Tuning a minibinder against a YgiT-type zinc finger protein

A phenylalanine on a loop near the start of the chain marks the binding site on this target, a bacterial YgiT-type zinc finger domain-containing protein. The site also takes in strand residues and one face of a helix, and the binder is a 94-residue minibinder. All structures and binding effects described here are computed rather than measured.

Target sequence: MKCDFCGNEGVNIRKVSRTYGKGKDLLVIENIPVISCPECGESYLTAETLHEIERIKSNRKNLAVARFVEVANFGEENPPLAV

Starting binder: GKWRIERKSDGSLLIYFEGVSLEYASITIYEKGNVWVLQYFDGGGSLKVPFDKKYADAIINEIIRRLKKLDFENMSFDEILEIAISVLKEVLNQ

Predicted complex (target, then binder):
Amino acid sequence: MKCDFCGNEGVNIRKVSRTYGKGKDLLVIENIPVISCPECGESYLTAETLHEIERIKSNRKNLAVARFVEVANFGEENPPLAV
Amino acid sequence: GKWRIERKSDGSLLIYFEGVSLEYASITIYEKGNVWVLQYFDGGGSLKVPFDKKYADAIINEIIRRLKKLDFENMSFDEILEIAISVLKEVLNQ
């Protein structure tokens, strides 16, 4: 597989997670395949991968599983244990 | 605030929301080296999709045409992004 930006043959696939929305509407999509080129430093998706992300977002009721998650607010002035 | 579409002199496209940093919600299409790139920012970073430059005008013009037929200025980011991604897939699969 060649890098679409620089043509280097040494690209790899990294699986990443991304979050969408916030609060009660938060969605996490895991195992997104990202093409990563160590030569030029670019990371990118295929158009098919990008389209699949949008398909999941538009049909999250059928495709996502509800799970417990912990959420921390950056710069929290009070310790979480003070709640 | 409202969504804005800006076609720059170098041929690139920028779609952004007034008063919001580009890093939180924007779509750009630009030339880089031998390819063109659709990149969007959604507050969690950015994602890029490179594509052959022969498709650049078709993709950009069709995105603009679809958005201008709609009330795009008042749409959500997800709705605008879905249009852009659909155009990308439709043109690349021809």
């Amino acid at each position: 597989m060649k890098c679409d930006f620089c043509g280097n043959e040494g690209v790899n696939i990294r699986k990443v997670s991304r979050t969408y929305g916030k609060g009660k509407d938060l969605l996490v999509i895991e195992n997104i395949p990202v093409i990563s080129c160590p030569e030029c430093g670019e990371s990118y998706l295929t158009a098919e991968t990008l389209h699949e992300i949008e398909r999941i977002k538009s049909n999250r009721k059928n495709l996502a599983v509800a799970r417990f998650v912990e959420v921390a607010n950056f710069g929290e002035e009070n310790p979480p244990l003070a709640v | 605030g409202k969504w804005r579409i800006e076609r720059k002199s170098d041929g690139s496209l920028l779609i952004y929301f007034e008063g919001v940093s580009l890093e939180y919600a924007s779509i750009t299409i630009y030339e880089k080296g031998n390819v063109w790139v659709l990149q969007y920012f959604d507050g969690g970073g950015s994602l890029k999709v490179p594509f052959d430059k022969k498709y650049a005008d078709a993709i950009i013009n069709e995105i603009i045409r679809r958005l201008k037929k709609l009330d795009f200025e008042n749409m959500s980011f997800d709705e605008i992004l879905e249009i852009a991604i659909s155009v990308l897939k439709e043109v690349l699969n021809q």

In the starting model, the binder's Lys32, Val35, Val37 and Pro50 gather around that phenylalanine, target Phe5. The binder's fifth strand forms a backbone hydrogen bond with target Leu45, and its second helix lies along the target helix from Ala47 to Lys57. Each variant is built on the best design so far, the incumbent, and compared with it.

Lys32Val, in the binder's third strand, is predicted to weaken binding. The lysine does two jobs, resting against target Phe5 and forming a salt bridge with target Glu42. Valine has neither its reach nor its charge, which may be why the variant cannot be placed reliably on the target.

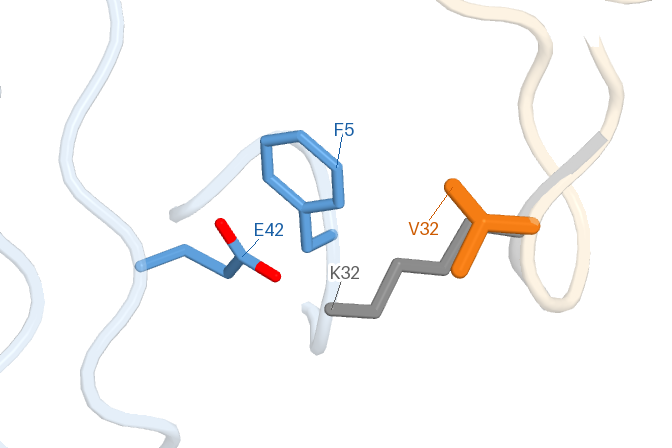
Lys32Val beside target Phe5 and Glu42, with the old side chain in gray, the new one in orange and target residues in blue. The close-ups each come from a single predicted structure, whose polar contacts are dashed; some don't hold up in repeat predictions, and the text doesn't count them.

Asp42Lys, in a binder loop, is expected to reduce affinity. The aspartate pairs with target Arg18, so reversing its charge probably trades attraction for repulsion. The modelled complex is too uncertain to show where the lysine goes.

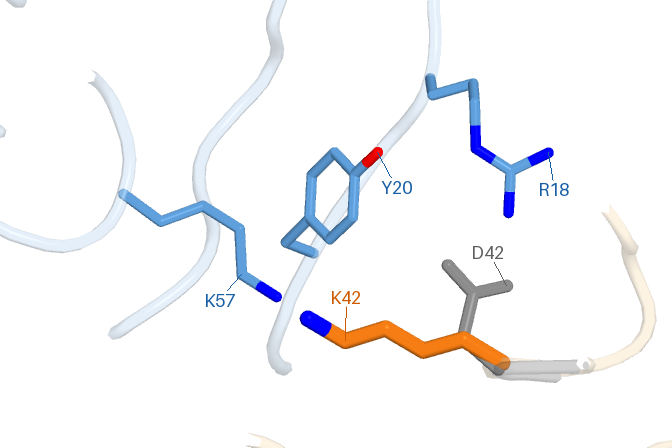
Asp42Lys, laid onto the incumbent's pose, with target Arg18, Tyr20 and Lys57.

In the same loop, Gly45Asn underperforms in silico. The glycine only grazes target Arg18, and the variant has no dependable binding geometry, so contacts explain little. Glycine allows backbone angles that most residues find costly, and the loop may need that freedom.

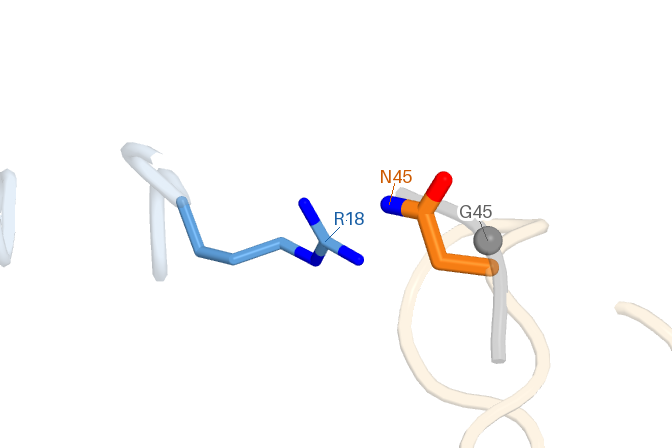
Gly45Asn near target Arg18.

Asp42Ala + Ile85Leu is computed to be unfavorable. Alanine removes the charge that pairs with target Arg18, while leucine reshapes a side chain on the binder's second helix that meets target Leu50, His51 and Glu54. No trustworthy pose emerges, and either substitution could be responsible.

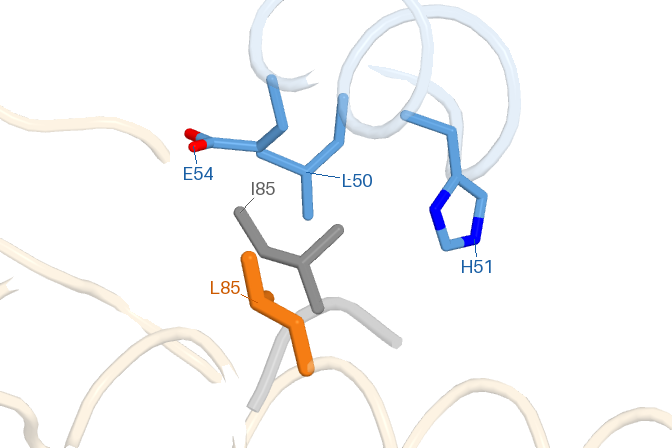
Ile85Leu with target Leu50, His51 and Glu54.

The variant Gly44Trp + Gly45Trp is expected to be a weaker binder. Both loop glycines lie at the fringe of target Arg18. Tryptophan can stack against arginine, but no settled arrangement is predicted here, and two bulky rings may instead crowd or distort the loop.

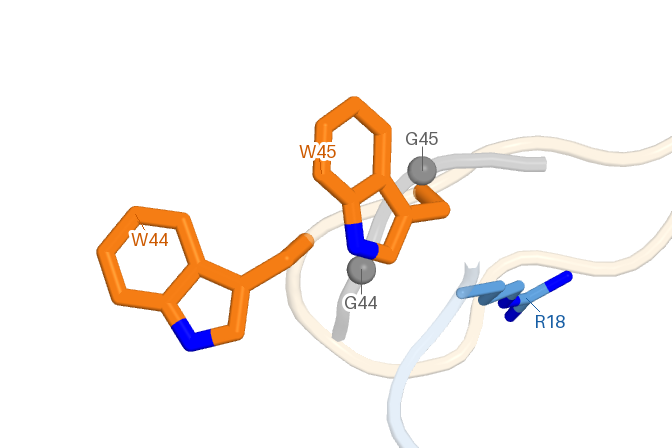
Gly44Trp and Gly45Trp near target Arg18.

Leu38Lys + Leu81Met is predicted to weaken binding. Leu38, in the binder's fourth strand, brushes target Leu50, and Leu81, in its second helix, leans on target Glu54. Putting a charge in a hydrophobic position is a plausible cost, although the variant's placement is unresolved and the two effects cannot be separated.

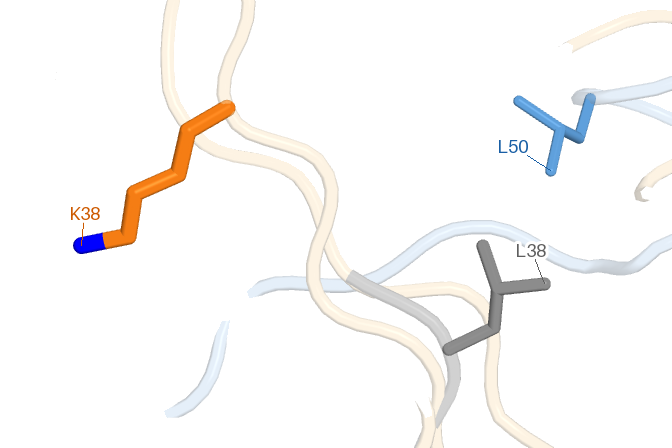
Leu38Lys, superimposed on the incumbent's pose, with target Leu50.

Leu88Val, on the binder's second helix, is expected to reduce affinity. Leucine reaches across to the small side chain of target Ala47. Valine is shorter and less suited to a helix, and either property could matter, but the prediction is too unsure to supply new contacts.

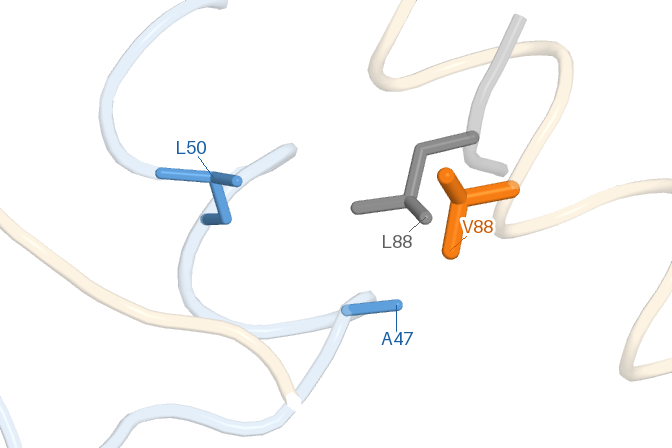
Leu88Val opposite target Ala47 and Leu50.

Lys48Tyr + Leu88Lys underperforms the incumbent in silico. Binder Lys48 makes the fifth strand's backbone hydrogen bond to target Leu45 and a salt bridge to target Glu42. Tyrosine could keep the first but not the second, while the new lysine puts a charge where leucine met target Ala47. Both may hurt, and no reliable complex is available to tell them apart.

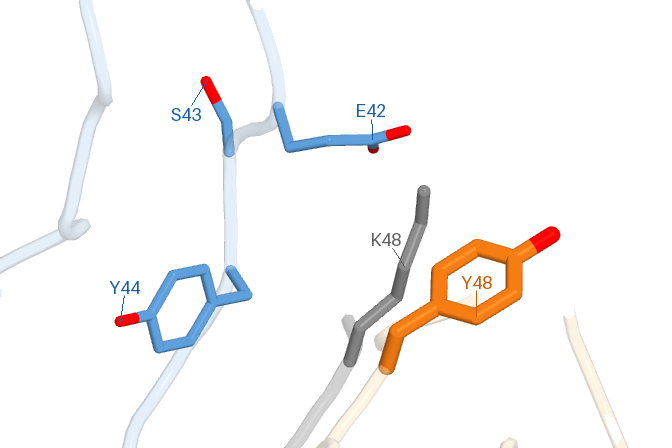
Lys48Tyr alongside target Glu42, Ser43 and Tyr44.

Glu82Ser + Lys89Val, both on the binder's second helix, is expected to enhance affinity. Lys89 lies against target His51 and hydrogen-bonds to it. Valine gives up that bond but touches both His51 and Ala47 of the target, suggesting that a compact nonpolar group suits this spot. Binder Glu82 has no consistent partner, and the serine just reaches target Glu54, so removing an acid there might also help. The pair is carried forward as the new incumbent.

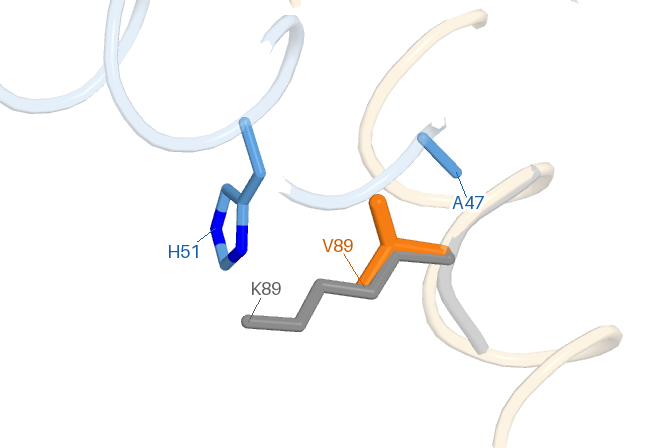
Lys89Val with target Ala47 and His51.

On this new background, Leu88Val is computed to be unfavorable. This time the consequences can be seen: valine loses hold of target Ala47, and binder Val49 also loses its contacts with target Thr46 and Ala47. The leucine's length appears to support packing beyond its own position.

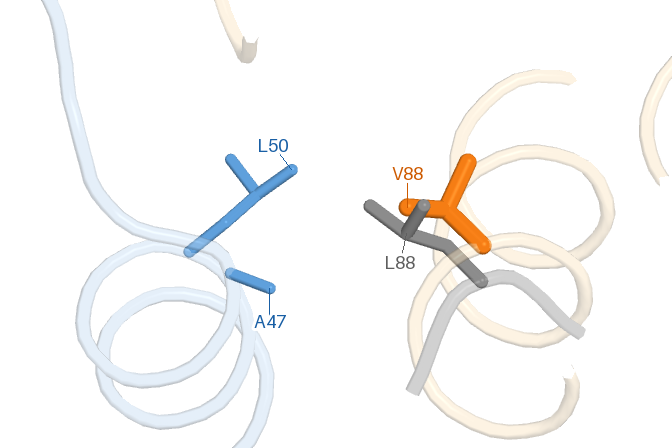
Leu88Val on the updated binder, with target Ala47 and Leu50.

Leu38Ile + Asp42Thr is predicted to weaken binding. The light touch on target Leu50 and the salt bridge to target Arg18 both disappear, and neither new residue finds a steady partner. Elsewhere, binder Val49, Asp78 and Leu88 part from target Thr46, Lys57 and Ala47, respectively, which suggests a shift across the interface.

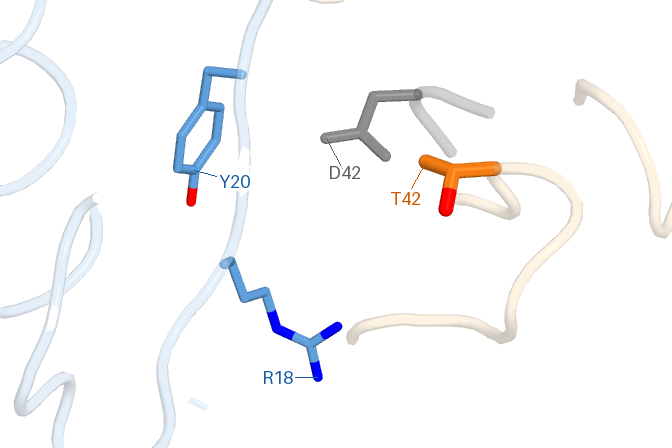
Asp42Thr near target Arg18 and Tyr20.

Leu47Glu + Asp78Asn is predicted to strengthen binding. On the binder's fifth strand, Leu47 rests against target Arg18 and Leu45. Glutamate keeps both contacts and adds a salt bridge to the arginine, which also gains a hydrogen bond from binder Tyr40. On the second helix, Asn78 gives up the aspartate's salt bridge to target Lys57 for a faint contact. The new pairing with arginine is the likelier benefit, though neither substitution is tested alone. Both pass into the incumbent.

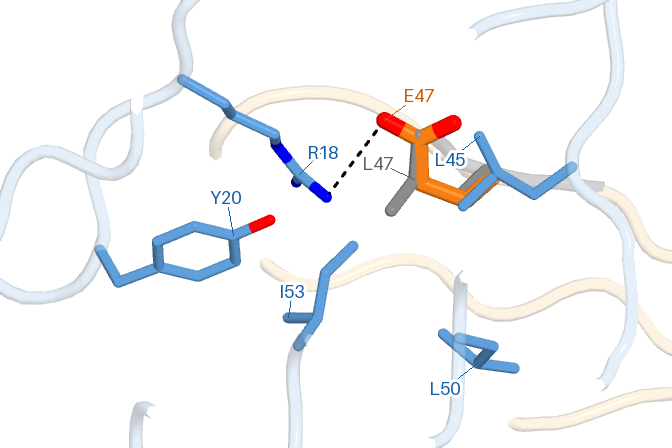
Leu47Glu among target Arg18, Tyr20, Leu45, Leu50 and Ile53.

With Lys32Asn + Pro50Val, the design is expected to be a much weaker binder. Binder Lys32 spans target Phe5 and Glu42, and Pro50, on the fifth strand, nestles among target Asp4, Phe5 and Tyr44. The variant has no convincing docked position, perhaps because two supports of the phenylalanine change at once.

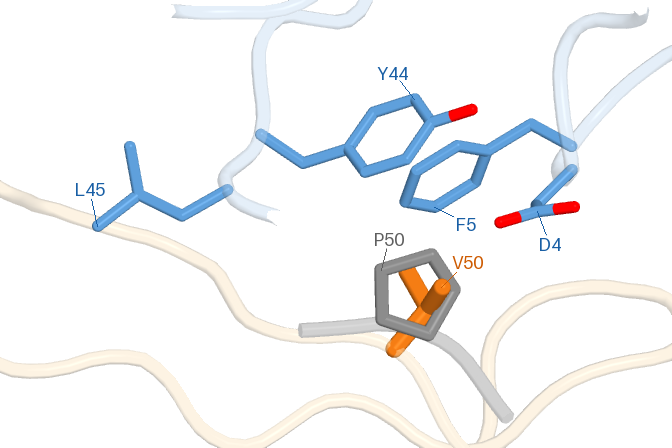
Pro50Val with target Asp4, Phe5, Tyr44 and Leu45.

Gly45Trp + Glu47Leu underperforms by a wide margin in silico. Restoring leucine removes the glutamate's salt bridge to target Arg18, while tryptophan adds bulk to the binder loop beside that arginine. The resulting pose is uncertain, but the outcome agrees with the earlier losses on replacing binder Gly45.

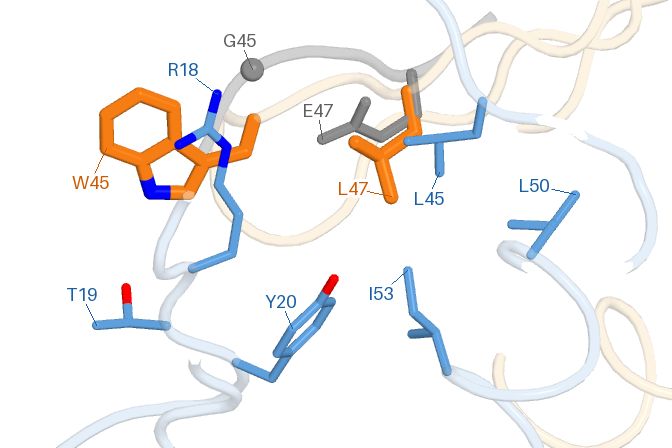
Gly45Trp and Glu47Leu with target Arg18, Thr19, Tyr20, Leu45, Leu50 and Ile53.

Asp42Val is expected to reduce affinity sharply. Valine finds a contact with target Tyr20, but the salt bridge to target Arg18 goes, as does binder Tyr40's hydrogen bond to that arginine. Binder Val49 also separates from target Leu45 and Thr46. One new nonpolar contact apparently cannot pay for these losses.

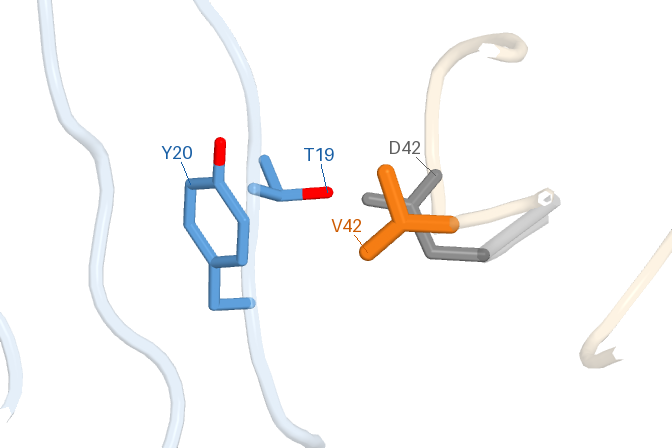
Asp42Val near target Thr19 and Tyr20, with the incumbent laid onto the variant's pose.

Ile85Ala is computed to be strongly favorable. Isoleucine contacts target Leu50, His51 and Glu54, whereas alanine keeps only the first two. Its neighbors gain, however: binder Leu81 now reaches target Leu50, and binder Ser86 hydrogen-bonds to target His51, although binder Val49 loses target Thr46. A small, helix-favoring residue probably lets the two helices settle together, a reminder to judge a side chain by its surroundings too. This variant becomes the incumbent.

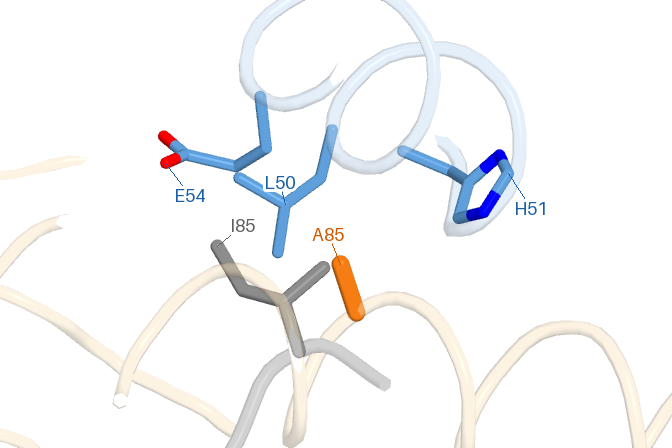
Ile85Ala facing target Leu50, His51 and Glu54.

Val49Phe + Ser86Leu is predicted to weaken binding greatly. Val49, on the binder's fifth strand, fits among target Leu45, Ala47 and Leu50, where a phenyl ring may be too large. Leucine cannot make the serine's side-chain hydrogen bond to target His51. Without a credible model of the bound variant, both explanations stay open.

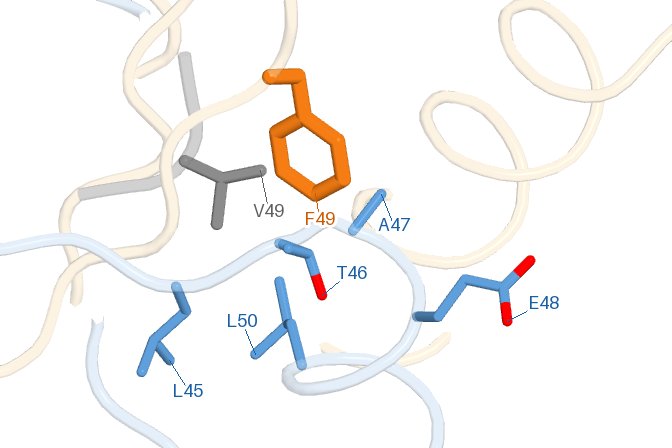
Val49Phe, laid onto the incumbent's pose, with target Leu45, Thr46, Ala47, Glu48 and Leu50.

Tyr40Val + Leu81Glu is expected to leave affinity about unchanged. On the binder's fourth strand, valine touches target Leu50 as tyrosine does. Binder Glu81 loses the leucine's contact with target Leu50 and sits near the like charge of target Glu54, but forms a salt bridge with target Lys57. That lysine loses a hydrogen bond it has by now acquired from binder Asn78, while target Tyr20 and Thr46 gain contacts. Gains and losses seem to cancel, and the incumbent stays.

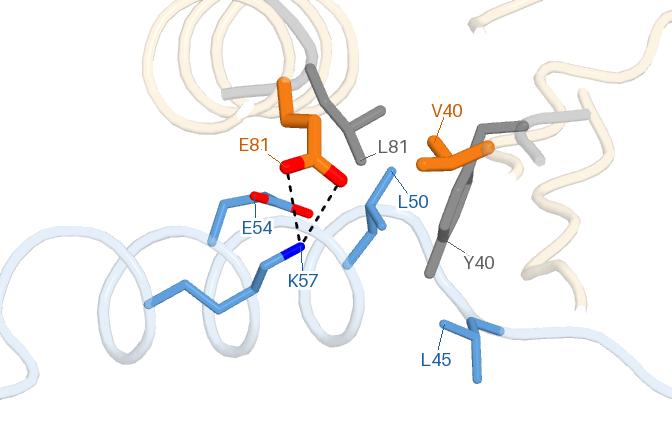
Tyr40Val and Leu81Glu with target Leu45, Leu50, Glu54 and Lys57.

Lys32Met + Ser82Leu performs on a par with the incumbent in silico. Methionine keeps the contact with target Phe5 without the salt bridge to target Glu42, and leucine makes fuller contact with target Glu54 than serine does. Length may matter more than charge at binder position 32, or the leucine may offset a loss. Neither substitution is kept.

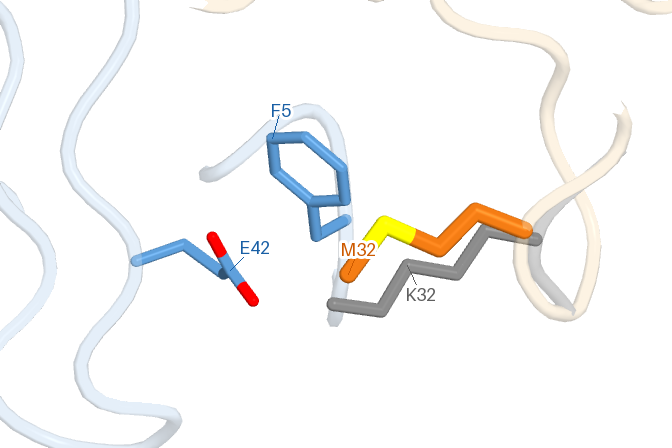
Lys32Met beside target Phe5 and Glu42.

The best design overall is Leu47Glu + Asp78Asn + Glu82Ser + Ile85Ala + Lys89Val. Its interface is predicted with confidence, and it is expected to be a much stronger binder than the start.

Final binder: GKWRIERKSDGSLLIYFEGVSLEYASITIYEKGNVWVLQYFDGGGSEKVPFDKKYADAIINEIIRRLKKLDFENMSFNEILSIAASVLVEVLNQ

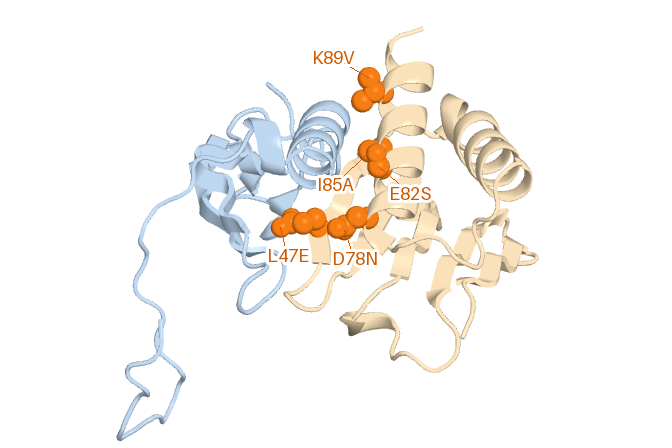
The whole final complex, with the target in pale blue, the binder in pale orange and side chains that differ from the start as orange spheres.

For this target, the predictions favor a binder that surrounds target Phe5 with nonpolar surface, supplied by Val35, Val37, Pro50 and a long side chain at position 32. Along the binder's fifth strand, they favor Glu47 paired with target Arg18, Lys48 paired with target Glu42 and bonded to the backbone of target Leu45, and a compact Val49. The nearby binder loop fares best with its glycines and Asp42 intact, even though that aspartate is not among the final model's main contacts.

Against the target helix, the predictions favor side chains sized to the available space: a small Ala85 against target Leu50 and His51, a longer Leu88 reaching target Ala47, and Val89 spanning target Ala47 and His51. Binder Asn78, Ser86 and Asn93 add hydrogen bonds to target Lys57, His51 and Glu48, respectively, while binder positions 40, 81 and 82 appear more tolerant. The changes to avoid are removing acids near target Arg18, enlarging the binder's loop glycines and putting short side chains at binder position 32 or 88. On the less direct evidence of paired substitutions, binder Lys48, Val49, Pro50 and Ser86 are also best left alone.